# Side-chain swaps in a minibinder against SdhE

The target is the FAD assembly factor SdhE from Alphaproteobacteria.

Target sequence: MDDRRKKLKFRAWRRGFREIDLILGGFADRYLAELDETSLDAFEALLDAQDQEVYEWVTEQAPAPREYDTPVLASIRAFRFELTAKSD

Starting minibinder: SKKAKMRELKRLHKELYKILKELIPLAKKLNAQLIKKKGKPDAIATILIKIASRVIKLMEKRGPKVFSIMIYKAAIRYFKRNIKATEAALQ

Predicted complex (target, then binder):
Amino acid sequence: MDDRRKKLKFRAWRRGFREIDLILGGFADRYLAELDETSLDAFEALLDAQDQEVYEWVTEQAPAPREYDTPVLASIRAFRFELTAKSD
Amino acid sequence: SKKAKMRELKRLHKELYKILKELIPLAKKLNAQLIKKKGKPDAIATILIKIASRVIKLMEKRGPKVFSIMIYKAAIRYFKRNIKATEAALQ
Repeated sequence: MDDRRKKLKFRAWRRGFREIDLILGGFADRYLAELDETSLDAFEALLDAQDQEVYEWVTEQAPAPREYDTPVLASIRAFRFELTAKSD
Repeated sequence: SKKAKMRELKRLHKELYKILKELIPLAKKLNAQLIKKKGKPDAIATILIKIASRVIKLMEKRGPKVFSIMIYKAAIRYFKRNIKATEAALQ
């Protein structure tokens, strides 16, 4: 994994908002390596945005502004269902 | 009642399973078209297929209690939109 992806993965886990850390960090752990450069730009923009707003966009409690309404956000929305599955 | 909750969980489990089983081949068909047209699949569509496949595996392994009623309803709503978007992209 290149240096850009390593730094973005580290940033995704270090936001200090537990629920969004799990969502963004978990998504990064599993799928960041598969993103093309345009999608990495979109993911980086989410990391630059305010944690509470990102959480509301990901959980669909508020609509995402146009600049954040990207295919990467859509995939993170889907990922939250993988994360919320209850264990035995 | 616990019996009523379990019946609702079983109903939602079947509904979500059907939706994900419908979505995955549609998304794969879209990627096949993109490979022919542009020489490579879409990275985001590929990730969506992997996520949907993992959710199916969790549902098969853990049964109707894998999600709350609230989470089932959110997932059904979200993935139904994905089916419609994928069908539109295939046109």

Every structure and every effect on binding described here comes from computation, and none has been measured.

## 1. I71->D

The I71->D mutant ranks higher than the starting design and becomes the parent sequence. In binder helix 3, I71 rests against target F81, whereas the aspartate only grazes F81 and T84. Binder V55 also loses its contact with target E82. Giving up hydrophobic packing is an unusual way to improve, and the contacts do not explain it; perhaps this spot is exposed enough to suit a small polar group.

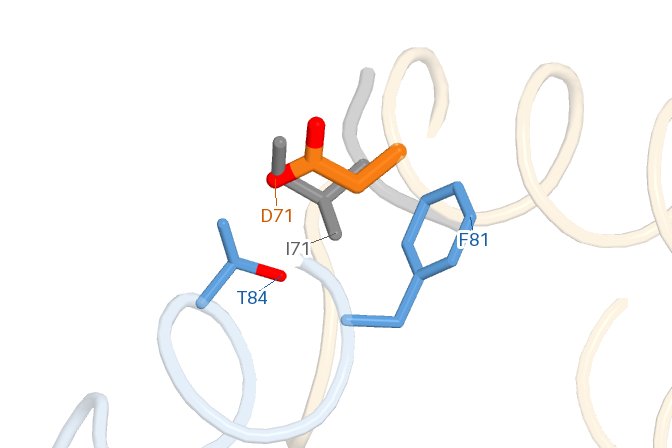
I71->D, with the old side chain in gray, the new one in orange, and target F81 and T84 in blue. Dashes in these pictures mark polar contacts in a single prediction; the text counts only contacts that most of the models share.

## 2. D71->Y

With D71->Y the modelled interface deteriorates, so the aspartate stays. Tyrosine restores packing against target F81, and binder R54 gains a hydrogen bond to target Y31. However, binder V66 and F67 both let go of target A85, and binder V55 replaces I51 against target E82. A ring here may reach F81 at the expense of the neighboring binder loop.

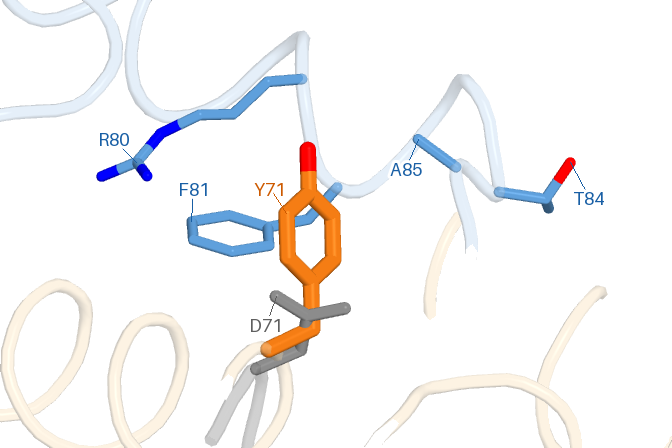
D71->Y beside target R80, F81, T84 and A85.

## 3. A75->I

The swap A75->I leaves the ranking about where it was and is not kept. Either side chain meets target F81 from helix 3. With isoleucine, though, binder F67 and A74 lose that same ring and binder F79 loses target A78, so the extra bulk seems to displace existing packing without adding anything useful.

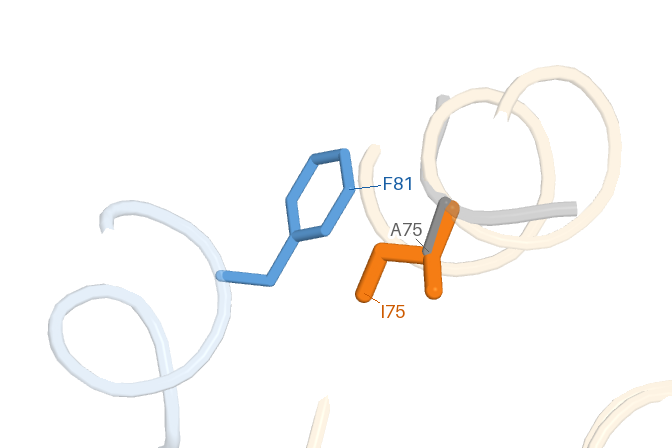
A75->I next to target F81.

## 4. R62->N + F79->L

Together, R62->N + F79->L are predicted to stabilize the complex, and both enter the parent sequence. In helix 2, R62 only skims target A85 and S87, while asparagine lies against S87 and hydrogen-bonds to the backbone of D88. A short amide is well suited to the exposed peptide groups of such a tail.

In helix 3, L79 gives up the phenylalanine's contacts with target A78 and F81. Elsewhere, binder L16, L48 and V55 pick up target F81, S75 and E82, respectively, while the losses include the hydrogen bond from binder Y78 to the backbone of target A74. Neither swap is tested alone, so the credit belongs to the pair.

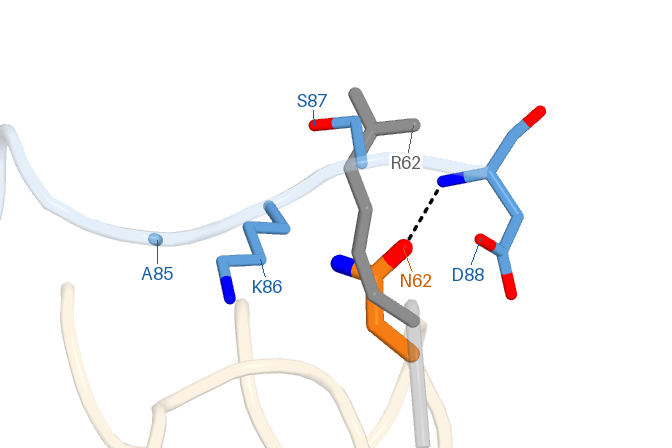
R62->N with target A85, K86, S87 and D88.

## 5. Y78->V

The modelled interface improves with Y78->V, which is carried forward. In the parent sequence, this helix 3 tyrosine is left with just a glancing contact to target A74. Valine settles against target R77, A78 and F81, suggesting that a compact hydrophobic group fits this helical face better. Binder A43 gains target L35 and binder A74 regains target F81, although binder L16 and V55 drop out of the interface.

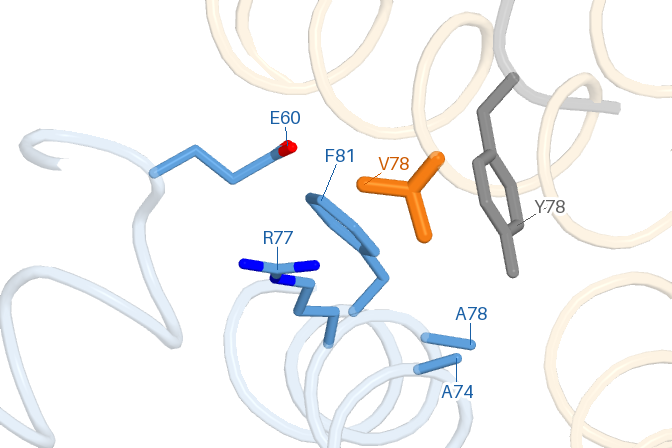
Y78->V among target E60, A74, R77, A78 and F81.

## 6. V66->W + A75->Y

The double mutant V66->W + A75->Y ranks far lower and is dropped. In the binder loop, tryptophan keeps valine's contact with target A85 and its backbone hydrogen bond to K86, and adds packing against K86. Y75 reaches target A78 as well as F81. Meanwhile, binder A43 loses target L35, and binder N62 loses its bond to target D88. The two large rings may push the binder out of position, but their effects cannot be separated.

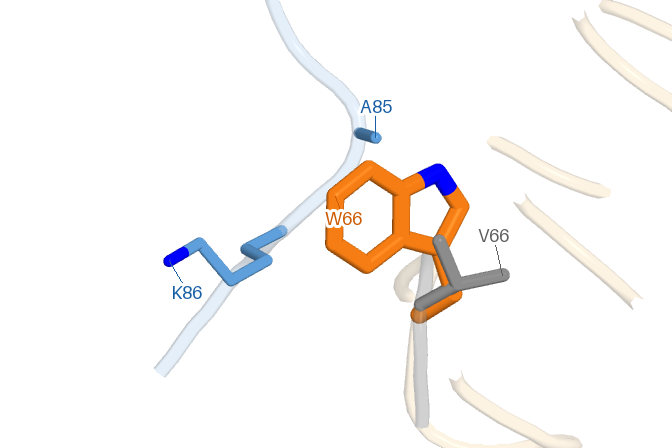
V66->W alongside target A85 and K86.

## 7. L48->Y

L48->Y makes little difference to the ranking, and leucine is retained. From helix 2, leucine touches target S75. Tyrosine covers S75 and A78 and hydrogen-bonds to the target backbone at A74 and S75, while binder K50 stops packing against target E34. The new bonds may do no more than repay that loss and the cost of removing water from the hydroxyl.

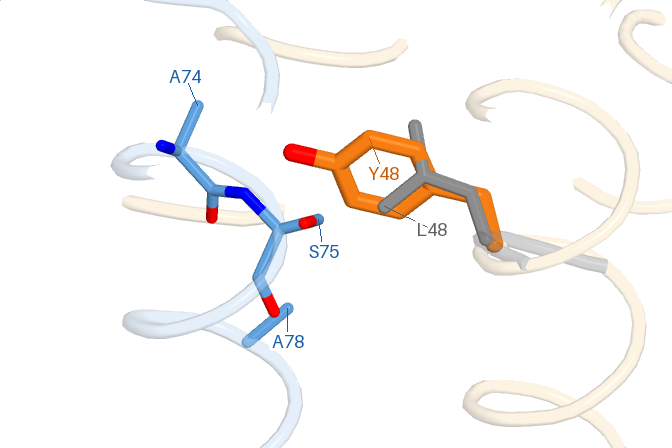
L48->Y facing target A74, S75 and A78.

## 8. N62->P + V66->Y

Combining N62->P + V66->Y is predicted to destabilize the complex, so the parent sequence stands. Proline has no side-chain amide, and position 62 loses both its contact with target S87 and its bond to D88. Y66 preserves the backbone hydrogen bond to target K86 but no longer rests on A85. A looser hold on the target's tail is a plausible cause, and either swap could contribute.

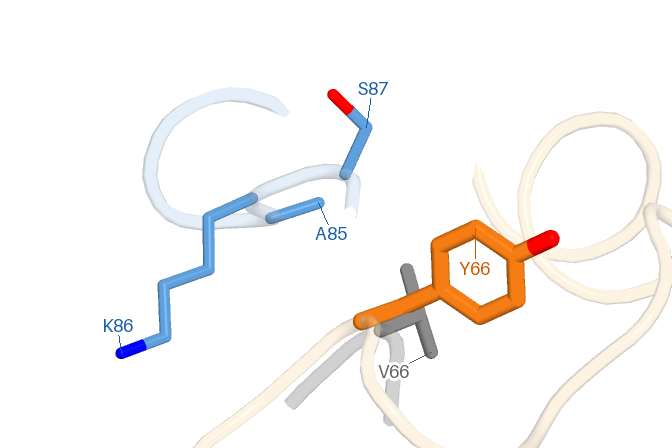
V66->Y near target A85, K86 and S87.

## 9. V66->W + V78->W

The V66->W + V78->W mutant ranks far lower and is discarded. It cannot be placed reliably on the target, so its contacts are unknown. In the parent sequence, V66 sits against target A85 and V78 against target R77, A78 and F81, where tryptophan may be too large. Both mutants containing W66 fare very poorly, but each also carries a second bulky swap.

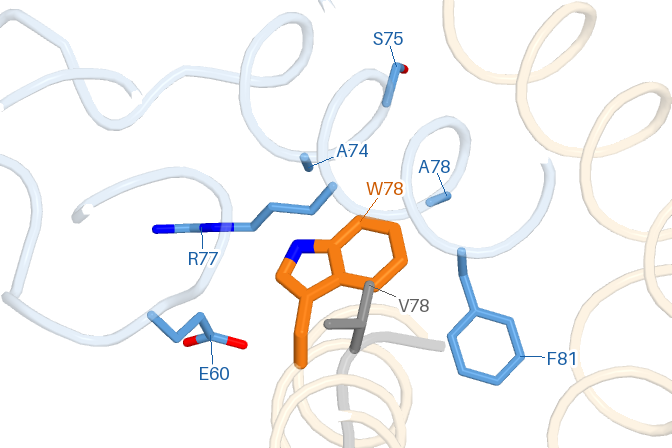
V78->W with target E60, A74, S75, R77, A78 and F81.

## 10. V66->A + F67->Y

With V66->A + F67->Y, the ranking is essentially unchanged, and neither loop swap is adopted. Alanine loses target A85 but keeps the hydrogen bond to K86, which needs only the backbone. Y67 retains the phenylalanine's contacts with target F81, T84 and A85 and adds a bond to the F81 backbone. Such gains, along with a new bond from binder N62 to the target K86 backbone, may offset the lost valine packing.

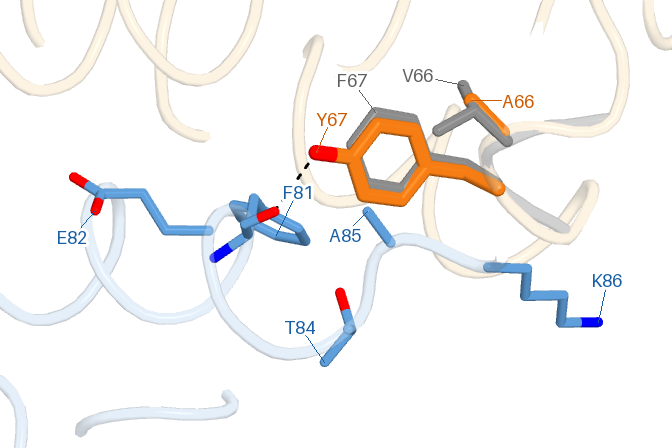
V66->A + F67->Y against target F81, E82, T84, A85 and K86.

## 11. K65->R

K65->R ranks level with the parent sequence, which keeps its lysine. Both side chains at this loop position merely brush target K86. A neutral result is understandable when the charge is conserved and the residue is so little engaged.

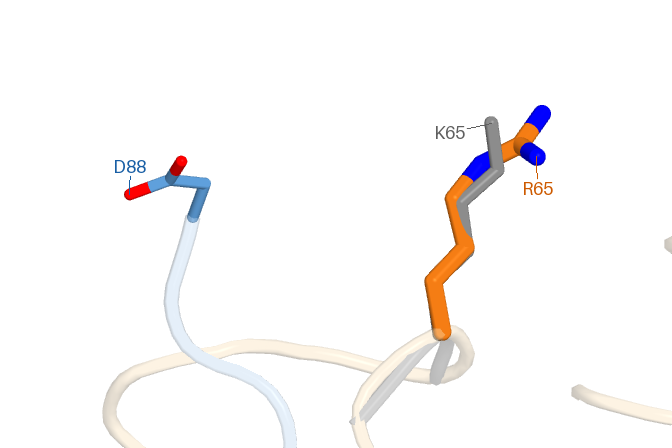
K65->R shown with target D88.

## 12. I44->N

Predicted stability hardly moves with I44->N, and the swap is set aside. The helix 2 isoleucine lies across target P71 and V72. Asparagine keeps P71, loses V72 and hydrogen-bonds to target S39, while binder L48 comes away from target S75. This end of the interface appears to accept a polar bond in exchange for some hydrophobic contact.

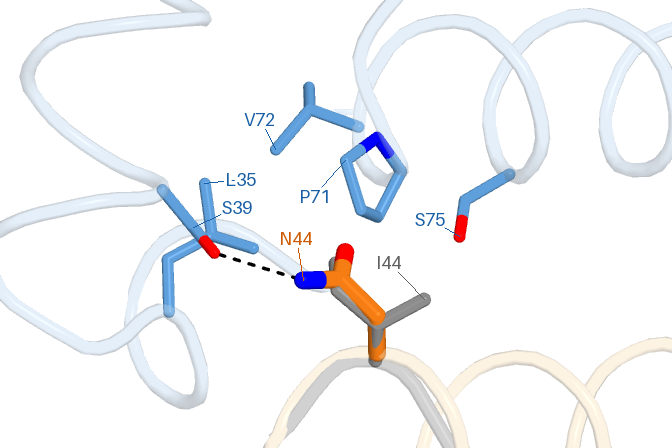
I44->N amid target L35, S39, P71, V72 and S75.

## 13. I47->Y + L58->W

The modelled interface deteriorates sharply with I47->Y + L58->W, and the pair is rejected. In helix 2 of the parent sequence, I47 nestles among target F27, Y31 and E34, and L58 meets target A85. The mutant has no dependable binding geometry. Aromatic bulk at either site could keep the helix from lying close to the target, though no new contacts are available to confirm this.

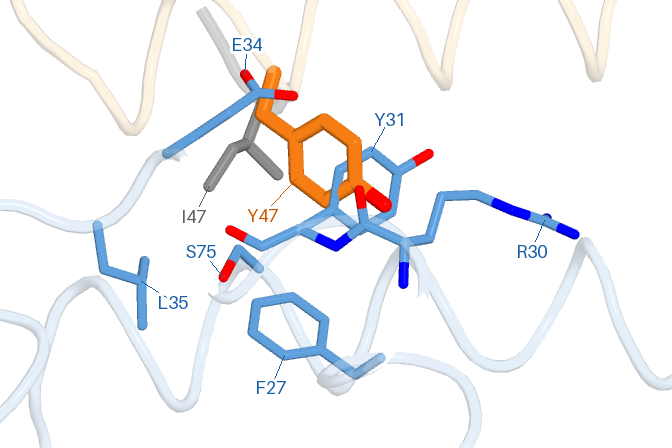
I47->Y overlaid on the parent's pose, with target F27, R30, Y31, E34 and L35.

## 14. R54->D

On its own, R54->D is predicted to destabilize the complex severely, so arginine remains. From helix 2, R54 lies against target R30 and E82, and the mutant yields no trustworthy placement. One might expect an acid to help by removing the repulsion from R30. But aspartate is probably too short to replace the arginine's packing, and it could bring a negative charge near target E82.

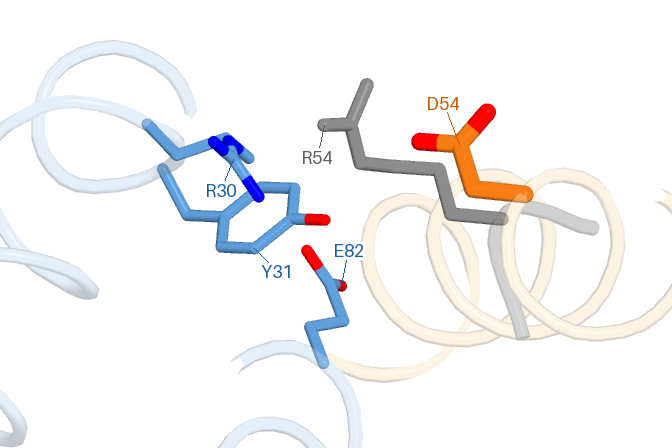
R54->D superimposed on the parent's pose, near target R30, Y31 and E82.

## 15. N82->L

The N82->L mutant ranks much like the parent sequence and is not taken forward. Asparagine and leucine at this helix 3 position both make only marginal contact with target A74 and A78, so the added hydrophobic surface probably goes unused. Binder I47 loses target F27, with no evident net cost.

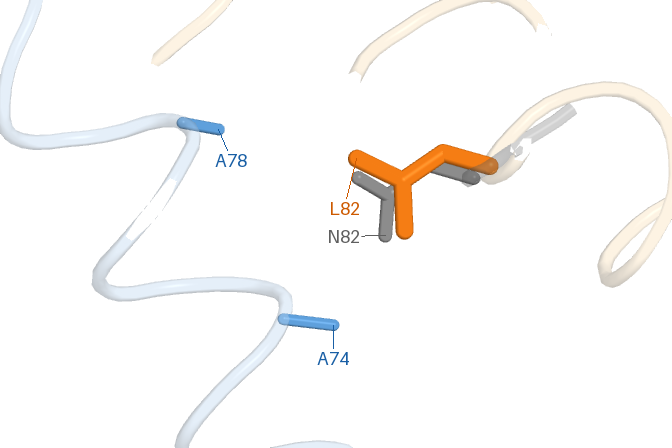
N82->L opposite target A74 and A78.

## 16. N82->F

N82->F also has no clear effect on the ranking, and asparagine stays. The ring does bridge the gap, packing against target A74 and S75, and binder D71 forms a salt bridge with target R80. In return, binder L48 loses target S75 and binder V78 loses target F81, which looks like an even trade.

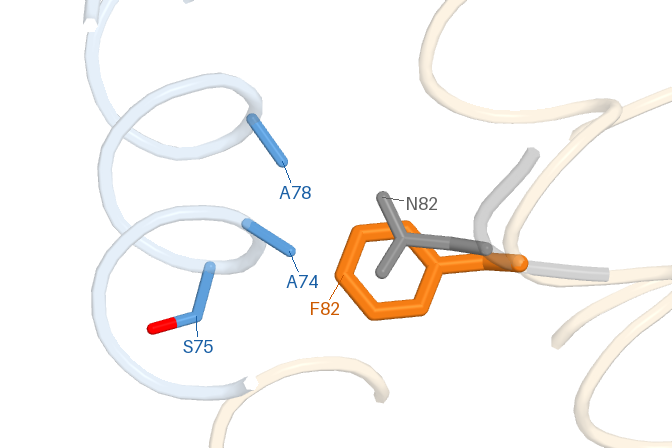
N82->F beside target A74, S75 and A78.

## 17. A74->G

The ranking holds roughly steady with A74->G, leaving the parent sequence unchanged. Without its methyl group, this helix 3 residue scarcely reaches target F81, but binder D71 now leans against the ring. That methyl seems dispensable, perhaps because other binder residues already surround F81.

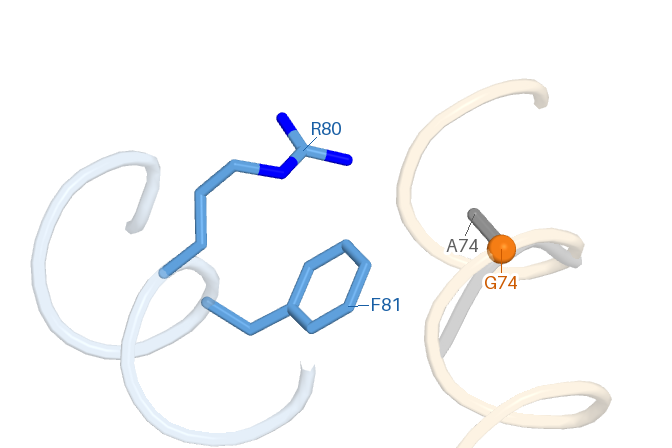
A74->G close to target R80 and F81.

## 18. R54->W + R77->K

The pair R54->W + R77->K ranks far lower and is not kept. In the parent sequence, binder R54 contacts target R30 and E82, and binder R77 in helix 3 forms a salt bridge with target E60. No reliable arrangement emerges for the mutant. Lysine conserves the charge and R54->D alone is very damaging, so suspicion falls on position 54, although a contribution from K77 cannot be excluded.

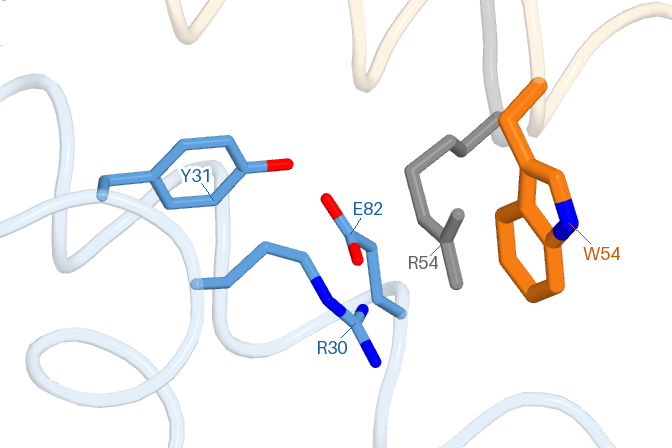
R54->W laid onto the parent's pose, with target R30, Y31 and E82.

## What SdhE wants from a binder

The best design of the series is mutant 5, which carries R62->N + I71->D + Y78->V + F79->L. It ranks far higher than the start, and its interface is predicted with confidence.

Final sequence: SKKAKMRELKRLHKELYKILKELIPLAKKLNAQLIKKKGKPDAIATILIKIASRVIKLMEKNGPKVFSIMDYKAAIRVLKRNIKATEAALQ

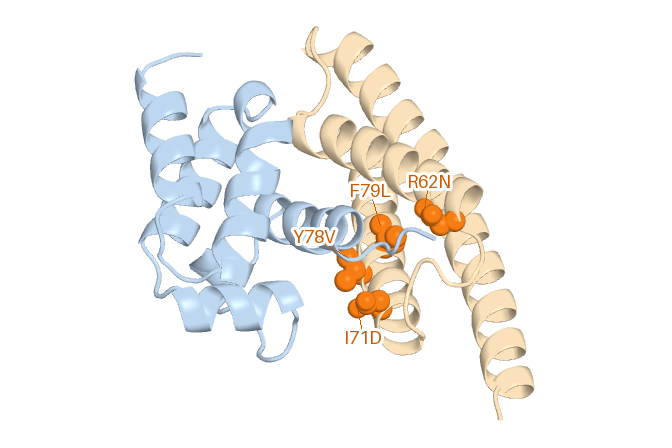
The whole final complex, with the target in pale blue, the binder in pale orange and the side chains that differ from the start as orange spheres.

The predictions favor a binder whose helix 2 lays aliphatic side chains along the target: I47 against F27 and Y31, I51 against Y31, A78 and F79, and L58 against A85. They favor arginine at binder position 54, despite its proximity to target R30. Salt bridges accompany this packing, from binder K50 to target E34 and from binder R77 and R81 to target E60, though their individual worth is untested.

Around target F81, the preferred design uses an aromatic ring at binder position 67, compact hydrophobic residues at 75 and 78, and aspartate over isoleucine or tyrosine at 71. It holds the target's tail through backbone groups, with binder N62 bonding to D88 and the backbone of binder V66 to K86.

The predictions argue against replacing binder R54, against proline at 62 combined with tyrosine at 66, and against paired large aromatics at 47 and 58, 66 and 75, or 66 and 78. Binder positions 44, 48, 65, 74 and 82 tolerate the swaps tried, but extra hydrogen bonds or bulk there bring no predicted gain.